Q: The target is a DUF2218 domain-containing protein from Alphaproteobacteria.

Target sequence: MPASVARVAMEQPRRYLGQLCRHFAHRLPVTLAETSGSIAFPAGTCALAAEGDVLALRIEAADPAALPGLEDVVARHLLRFAFRDPPEVSWAREAG

Starting nanobody, numbered sequentially along the chain: QVQLVESGGGLAKPGGSLRLSCVATGTVDFIVFMGWYRQAPGKDRELVAEITLDGRAEYADSVKGRFTISRDDAKNAVYLQMSDLKSEDTAVYYCNIEILYLDPYSVSAYDYWGQGTRVTVSS

Computed backbone of the complex, before any changes:
């Protein structure tokens, strides 16, 4: 399955994981645990994991053409929540 | 297409109050963020306040305790109650709304901006 991954170095990755998940849960199916979560967009899914001082993100979509939009939506909201100290988000595509 | 209509700006004296309003019309799907930015002459545009769908608000340090942001999702509207106004609050205030378009084969996000409403605070 086409996938895109980012490992985001930041302070408080569990806080932002929770914030992202609760934010989207208003409209989308979300699972949320203490250090992990998932967001089900119509076009694909985003899995989130808090690992020390890294927020690990994994987007999967059946159509690789959907990856850029999903990447943008996830990254822009993370950056908006972390506006005081915005992290760098770099996506890497995995062979699908 | 989406249009933002701002109102409520004007002239105030120090210590006074104003209430800004912004209403979004058009092709509105999933409004995620609503907020207010301002730009004083010769300065960069800065965030004043923003509010998420679940009602969580964030404020610039310079306005905390004086300004209150709120949203009315039934009207696609965002408001800024400004109290204890100071000359430093003089600026053009811009409404900003982020909308997601959720489609089974794609997702997109767009920021929409109002044309601005002027607030002038002078003694």
């Amino acid at each position: 399955m086409p996938a895109s991954v980012a490992r985001v170095a930041m302070e408080q990755p569990r806080r932002y994981l929770g914030q992202l998940c609760r934010h989207f849960a208003h409209r989308l199916p979300v699972t949320l645990a203490e250090t992990s979560g998932s967001i089900a967009f119509p076009a694909g899914t985003c899995a989130l994991a808090a690992e020390g001082d890294v927020l690990a993100l994994r987007i999967e979509a059946a159509d690789p053409a959907a990856l850029p939009g999903l990447e943008d939506v996830v990254a822009r909201h993370l950056l908006r929540f972390a506006f005081r100290d915005p992290p760098e988000v770099s996506w890497a595509r995995e062979a699908g | 297409q989406v249009q933002l209509v701002e109102s409520g700006g004007g002239l105030a004296k120090p210590g006074g109050s104003l209430r800004l309003s912004c209403v979004a019309t058009g092709t509105v799907d999933f409004i995620v963020f609503m907020g207010w930015y301002r730009q004083a002459p010769g300065k960069d545009r800065e965030l004043v306040a923003e509010i998420t769908l679940d009602g969580r608000a964030e404020y610039a340090d310079s306005v905390k305790g004086r300004f209150t942001i709120s949203r009315d999702d039934a009207k696609n509207a965002v408001y800024l109650q400004m109290s204890d106004l100071k000359s430093e609050d003089t600026a053009v205030y811009y409404c900003n709304i982020e909308i997601l378009y959720l489609d089974p084969y794609s997702v997109s996000a767009y920021d929409y901006w109002g044309q601005g409403t002027r607030v002038t605070v002078s003694s």

A: Every structure and outcome here is computed, and none has been confirmed by experiment.

Q: What does Phe33Gln, in the binder's CDR1, do?

A: It brings a large predicted loss. The phenylalanine rests against the target's His23, His77, Arg80 and Phe81, and with glutamine the model cannot place the binder reliably. A flexible polar side chain is probably a poor substitute for a flat ring among these largely aromatic neighbours.

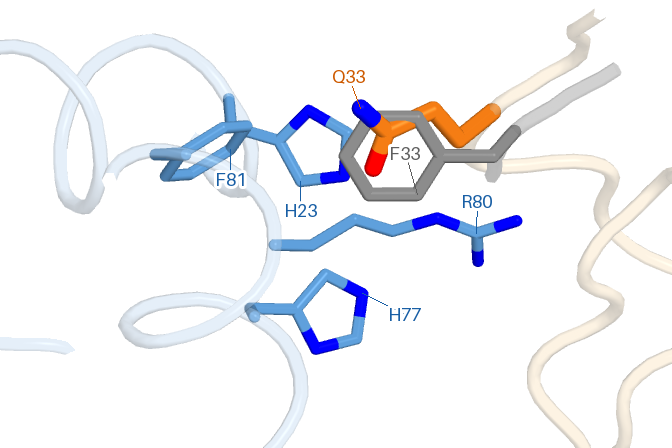
Phe33Gln beside target His23, His77, Arg80 and Phe81, with the old side chain gray, the new one orange and target residues blue. Only one of the repeated predictions is pictured each time, with dashes for its possible hydrogen bonds; the text follows the consensus of the predictions, so the two can differ.

Q: How about Phe30Tyr/Asp111Glu, in CDR1 and CDR3?

A: This variant is a poorer predicted binder than the start. Tyrosine lies against the target's Arg27 as phenylalanine does. Asp111 forms salt bridges with target Arg76 and Arg80, but the longer glutamate keeps only Arg80. The binder's Leu100 also trades target His77 for Phe24, and its Leu102 leaves Arg27. The missing bridge may matter, though neither edit is tested alone.

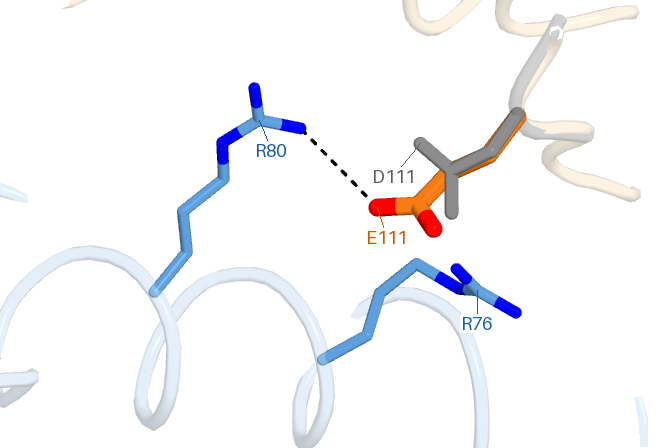
Asp111Glu with target Arg76 and Arg80.

Q: And Phe33Met/Val107Pro?

A: Predicted binding is sharply reduced, and no dependable complex emerges. Methionine is hydrophobic but lacks the ring at binder position 33. In CDR3, Val107 lies along a target helix at Gly69, Leu70 and Val73, and proline would restrict the loop's backbone there. Either change could be responsible.

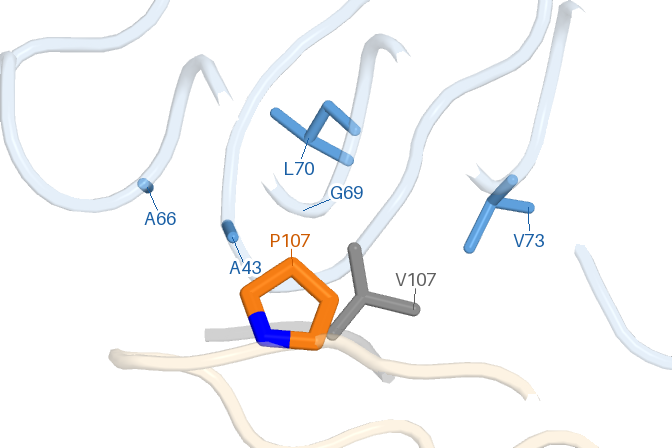
Val107Pro with target Ala43, Ala66, Gly69, Leu70 and Val73.

Q: What happens with Phe33Leu alone?

A: The variant is far less likely to bind, by the model, which finds no convincing arrangement for it. Since leucine and glutamine each fall short as single edits, the site formed by target His23, His77, Arg80 and Phe81 seems to need an aromatic ring's size and shape, beyond simple hydrophobicity.

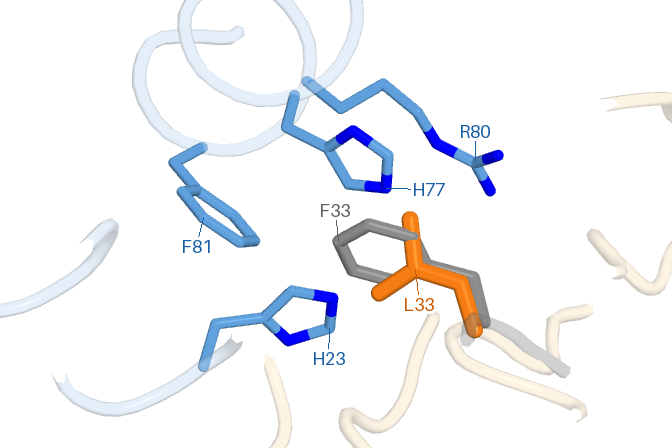
Phe33Leu with target His23, His77, Arg80 and Phe81.

Q: What about Asp29Thr/Ser106Pro, in CDR1 and CDR3?

A: That is a large predicted loss, with the binder's placement left uncertain. Threonine cannot supply the charge that Asp29 pairs with the target's Arg27. Ser106 only grazes target Ala43, but proline could reshape its loop, so both explanations remain open.

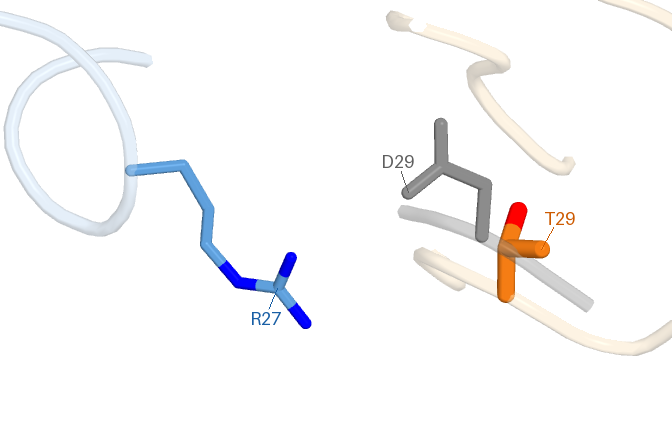
Asp29Thr with target Arg27.

Q: How does Glu50Arg/Asp111Asn, in CDR2 and CDR3, fare?

A: It is a much poorer predicted binder, without a trustworthy docked structure. Both original acids form salt bridges with target Arg80, and Asp111 also reaches Arg76. Reversing one charge and neutralising the other probably leaves this positive patch facing repulsion in place of attraction.

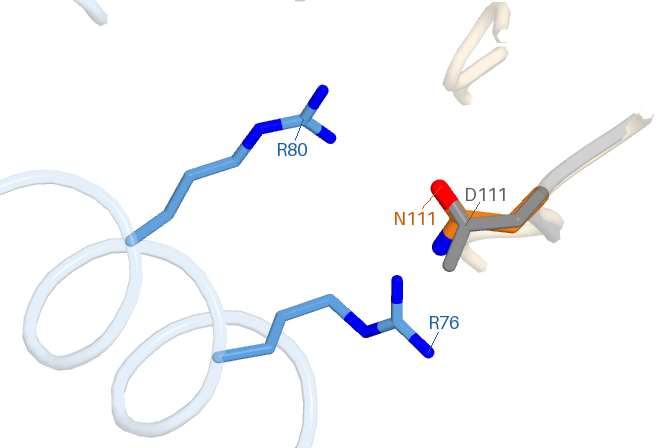
Asp111Asn, with the variant laid onto the earlier design's pose, beside target Arg76 and Arg80.

Q: What does Leu53Val do in CDR2?

A: Predicted binding is improved, and this becomes the best design so far. Valine keeps leucine's contact with target His26. The binder's Phe30 now reaches His26 too, and Asp29 gains a backbone hydrogen bond to Arg27, while Glu98 fits less closely against His77 and Leu102 leaves Arg27. The shorter side chain may let CDR1 settle against this helix.

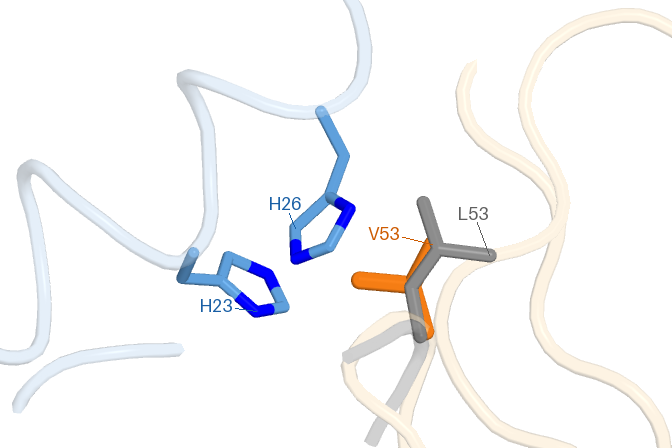
Leu53Val with target His23 and His26.

Q: Building on that, what about Phe30Tyr/Phe33Gln?

A: Predicted binding is greatly reduced, and the model settles on no clear complex. Before the edits, Phe30 touches target His26 and Arg27, and Phe33 touches His23, His77 and Arg80. Phe33Gln has a similar effect alone, so this says little about the tyrosine.

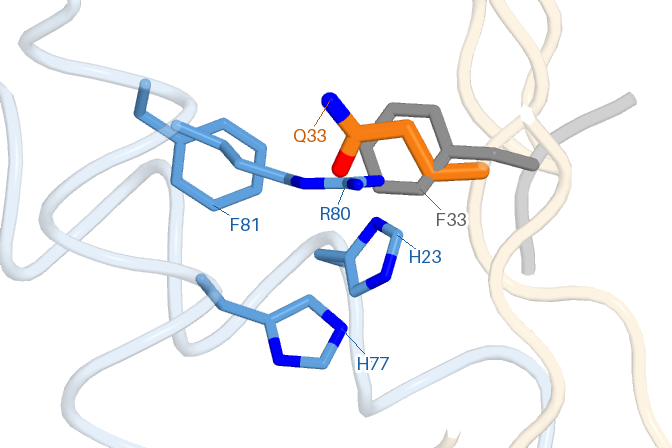
Phe33Gln with target His23, His77, Arg80 and Phe81.

Q: And Glu58Arg/Asp103Ser, in CDR2 and CDR3?

A: The pair gives a predicted gain and is carried forward. Glu58 has no consistent partner in the Val53 design, whereas arginine lies against target Phe83. Asp103 only skims target Pro42 and Ala43, but with serine the backbone hydrogen-bonds to that of Ala43. The binder's Glu98 also regains its fit against His77. Either edit, or both, could account for the gain.

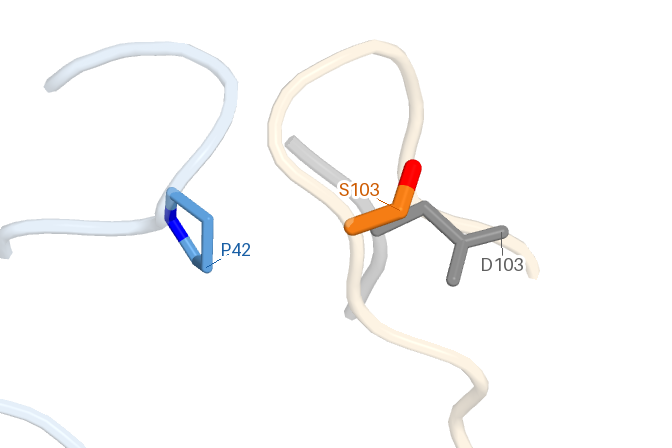
Asp103Ser with target Pro42.

Q: Does Val107Thr change anything?

A: Predicted binding is essentially unchanged, so valine stays. Threonine keeps the contacts with target Leu70 and Val73 and exchanges Phe41 for Gly69. The two side chains have nearly the same branched shape, which may matter more here than a hydroxyl does.

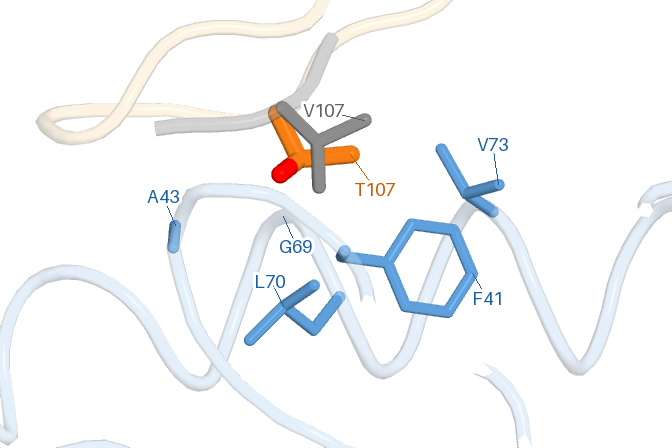
Val107Thr with target Phe41, Ala43, Gly69, Leu70 and Val73.

Q: What comes of Leu100Asn/Ser108Asp, both in CDR3?

A: By the model, this variant is much less likely to bind, and its position on the target is unresolved. Leu100 nestles against target Phe24, Val73 and His77, while Ser108 just brushes Val73. A polar amide and a charge would both suit this mostly nonpolar surface poorly, though their effects cannot be separated.

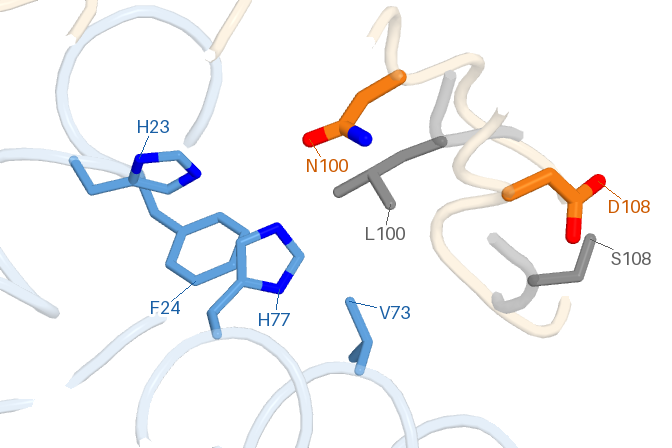
Leu100Asn/Ser108Asp with target His23, Phe24, Val73 and His77.

Q: How about Asp29Leu/Glu50Gln?

A: The result is a large predicted loss. Leucine gives up Asp29's salt bridge and backbone hydrogen bond to target Arg27, hardly reaching it. Glutamine replaces Glu50's salt bridge to Arg80 with a hydrogen bond to that residue's backbone.

Elsewhere, the binder's Leu47 meets target Phe83 and its Tyr59 and Asp61 engage Arg84, but Leu100 leaves His77 and Ser103 loses its bond to Ala43. The new contacts apparently cannot make up for the lost charge pairing and loosened CDR3.

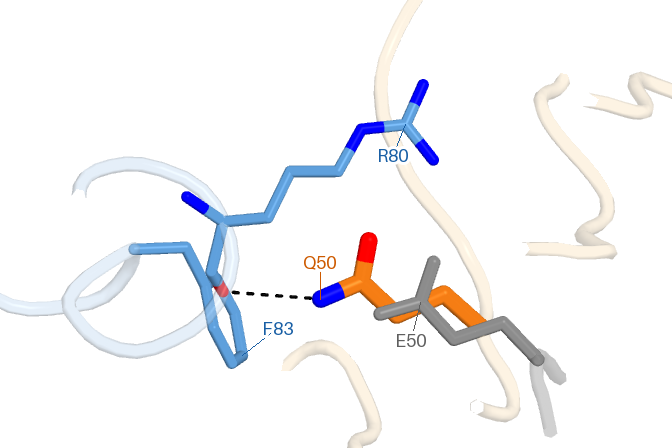
Glu50Gln with target Arg80 and Phe83.

Q: What is the effect of Ser106Ala?

A: The model finds no real difference, and serine is retained. Both side chains make only glancing contact with target Ala43, so the hydroxyl seems to contribute little.

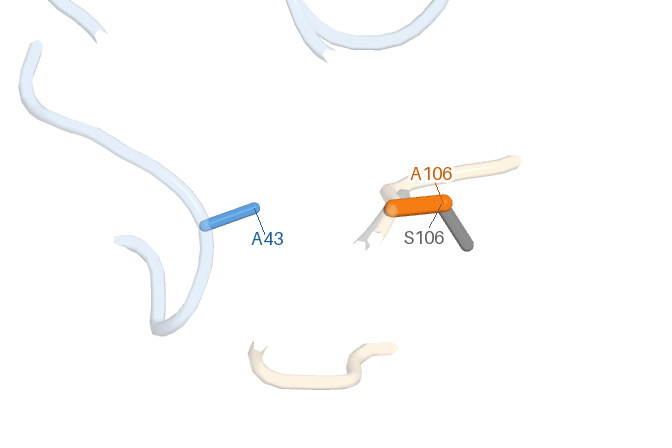
Ser106Ala with target Ala43.

Q: And Arg58Met?

A: It makes a poorer predicted binder. Methionine lies against target Phe83 just as arginine does, so the contacts do not explain the drop. Arginine's flat, charged tip may interact more favourably with the ring, but that is an inference.

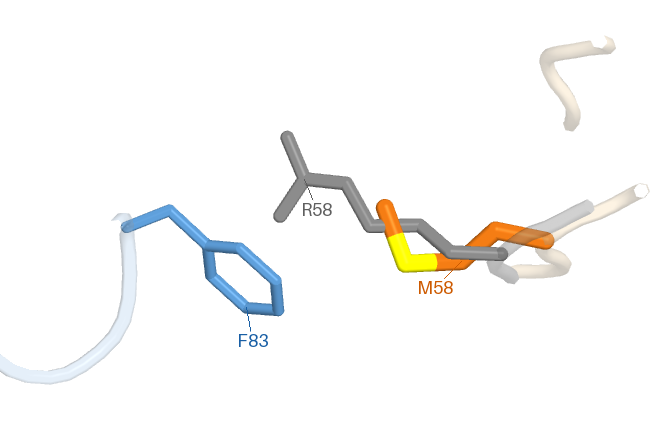
Arg58Met with target Phe83.

Q: What does Leu102Tyr do in CDR3?

A: Predicted binding is reduced. Leucine touches target Leu28 and Pro42, and tyrosine adds Arg27 and Phe41. However, the binder loses the backbone hydrogen bonds from Asp29 to Arg27 and from Ser103 to Ala43, along with Glu98's close fit against His77. The bulkier ring may win its contacts by displacing its neighbours.

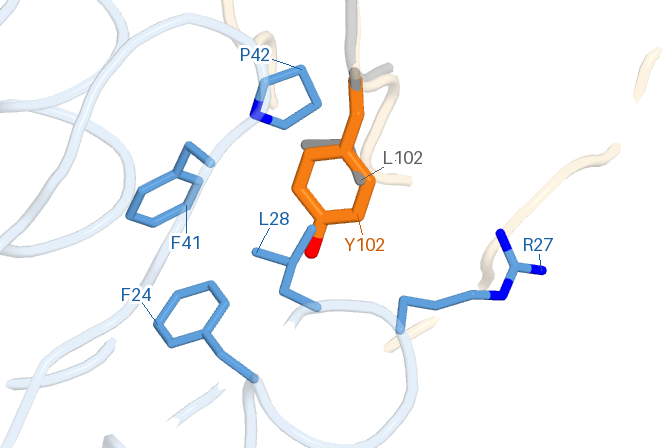
Leu102Tyr with target Phe24, Arg27, Leu28, Phe41 and Pro42.

Q: What about Val32Ala/Arg56Leu, in CDR1 and CDR2?

A: This is a better predicted binder, and it becomes the best design so far. Val32 rests on target His23, whereas alanine only brushes His23 and His77. Position 56 is barely within reach of target Gln19 with either side chain.

The new contacts arise nearby: the binder's Val53 meets His23, Asp54 hydrogen-bonds to His26, and Leu102 returns to Arg27, although Asp29 loses its backbone bond there. Less bulk at 32 may let CDR2 approach, and removing a positive charge may suit this basic surface, but neither edit is isolated.

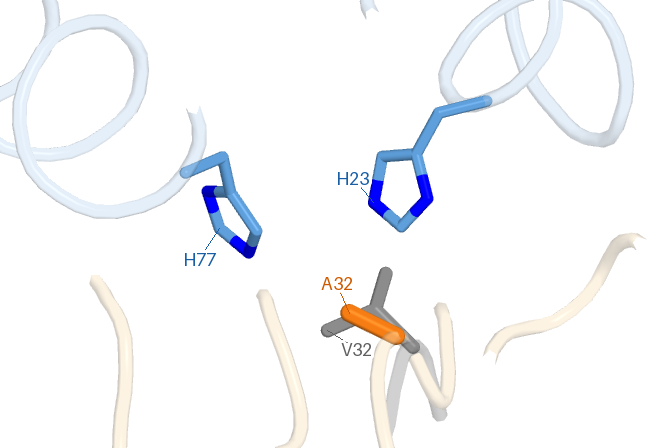
Val32Ala with target His23 and His77.

Q: How does Tyr105Phe/Ser106Val, in CDR3, compare?

A: Predicted binding stays about level, and the edits are not kept. Before and after, position 105 skims target Ala43 and Ala66, and position 106 skims Ala43. The binder's Ser103 loses its backbone bond to Ala43 at no evident cost, so that bond seems dispensable here.

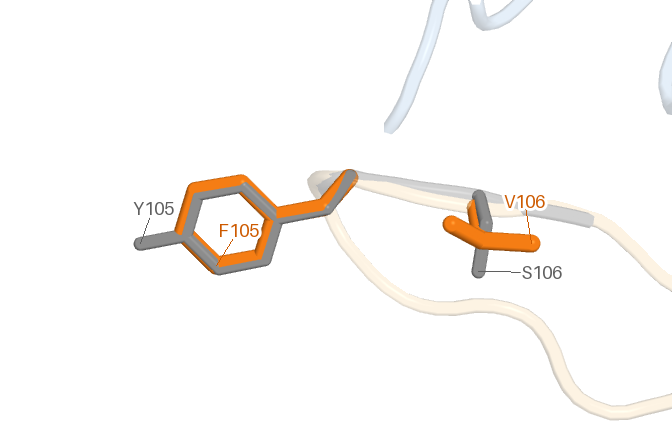
Tyr105Phe/Ser106Val, with no target residue close enough to be drawn.

Q: And Phe30Glu/Pro104Ala?

A: Together they cause a large predicted loss. Phe30 covers target His26 and Arg27, while glutamate keeps only Arg27, without forming a salt bridge. In CDR3, Pro104 sits against target Pro42, which alanine scarcely reaches.

The binder also loses the contacts of Val53 with His23, Asp54 with His26 and Leu102 with Phe41. Its Phe33 gains His23, and Arg58 hydrogen-bonds to Arg80's backbone, at the price of bringing like charges together. Losing the aromatic ring, the proline's rigidity or both may unsettle the fit.

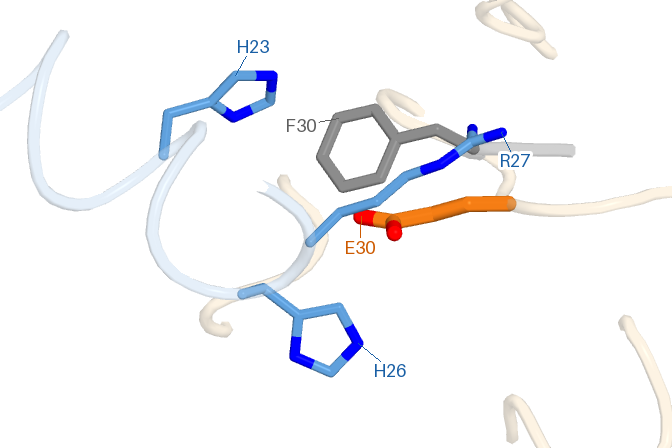
Phe30Glu with target His23, His26 and Arg27.

Q: Which design comes out best overall?

A: It is the one carrying Val32Ala/Leu53Val/Arg56Leu/Glu58Arg/Asp103Ser, a far better predicted binder than the start, with a confidently modelled interface.

Final sequence: QVQLVESGGGLAKPGGSLRLSCVATGTVDFIAFMGWYRQAPGKDRELVAEITVDGLARYADSVKGRFTISRDDAKNAVYLQMSDLKSEDTAVYYCNIEILYLSPYSVSAYDYWGQGTRVTVSS

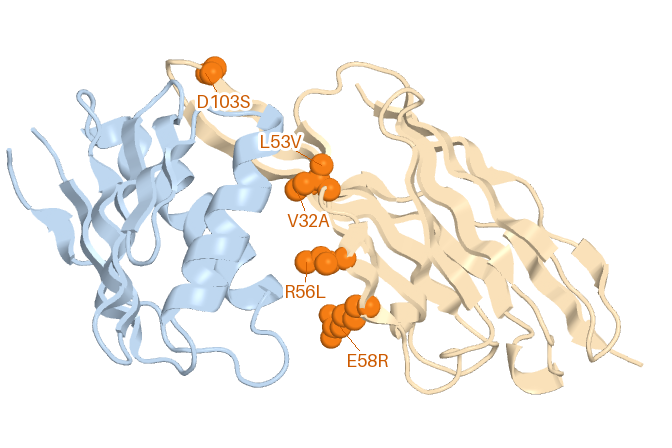
The whole final complex, with the target pale blue, the binder pale orange and side chains that differ from the start as orange spheres.

Q: What does this target want from a binder?

A: The predictions favor a nonpolar core flanked by acids that meet the target's arginines. The clearest requirement is the binder's Phe33, against target His77, Arg80 and Phe81. In CDR3, they favor Leu100 against Phe24 and His77, leucine over tyrosine at 102 beside Leu28 and Pro42, and a small branched residue, valine or threonine, at 107 against Leu70 and Val73. The binder's Phe30 and Pro104 also look worth keeping, though they are only changed in paired edits.

For charge, the modelled interface pairs the binder's Asp29 with Arg27, Glu50 with Arg80, and Glu98 with Arg76 and Arg80. Asp111 has no salt bridge in the final model, but both variants that alter it fare worse. Near target His23 and His26, the predictions favor compact side chains: valine at 53 and, alongside Leu56, alanine at 32. Arginine is preferred to methionine at 58, against Phe83, with Ser103 accompanying it in the best design, while positions 105 and 106 tolerate conservative changes.

The changes to avoid, by the model, are removing the ring at 33, adding bulk at 102, and neutralising or reversing the acids that face arginines. With less certainty, the same goes for polar residues around 100 and new prolines at 106 or 107.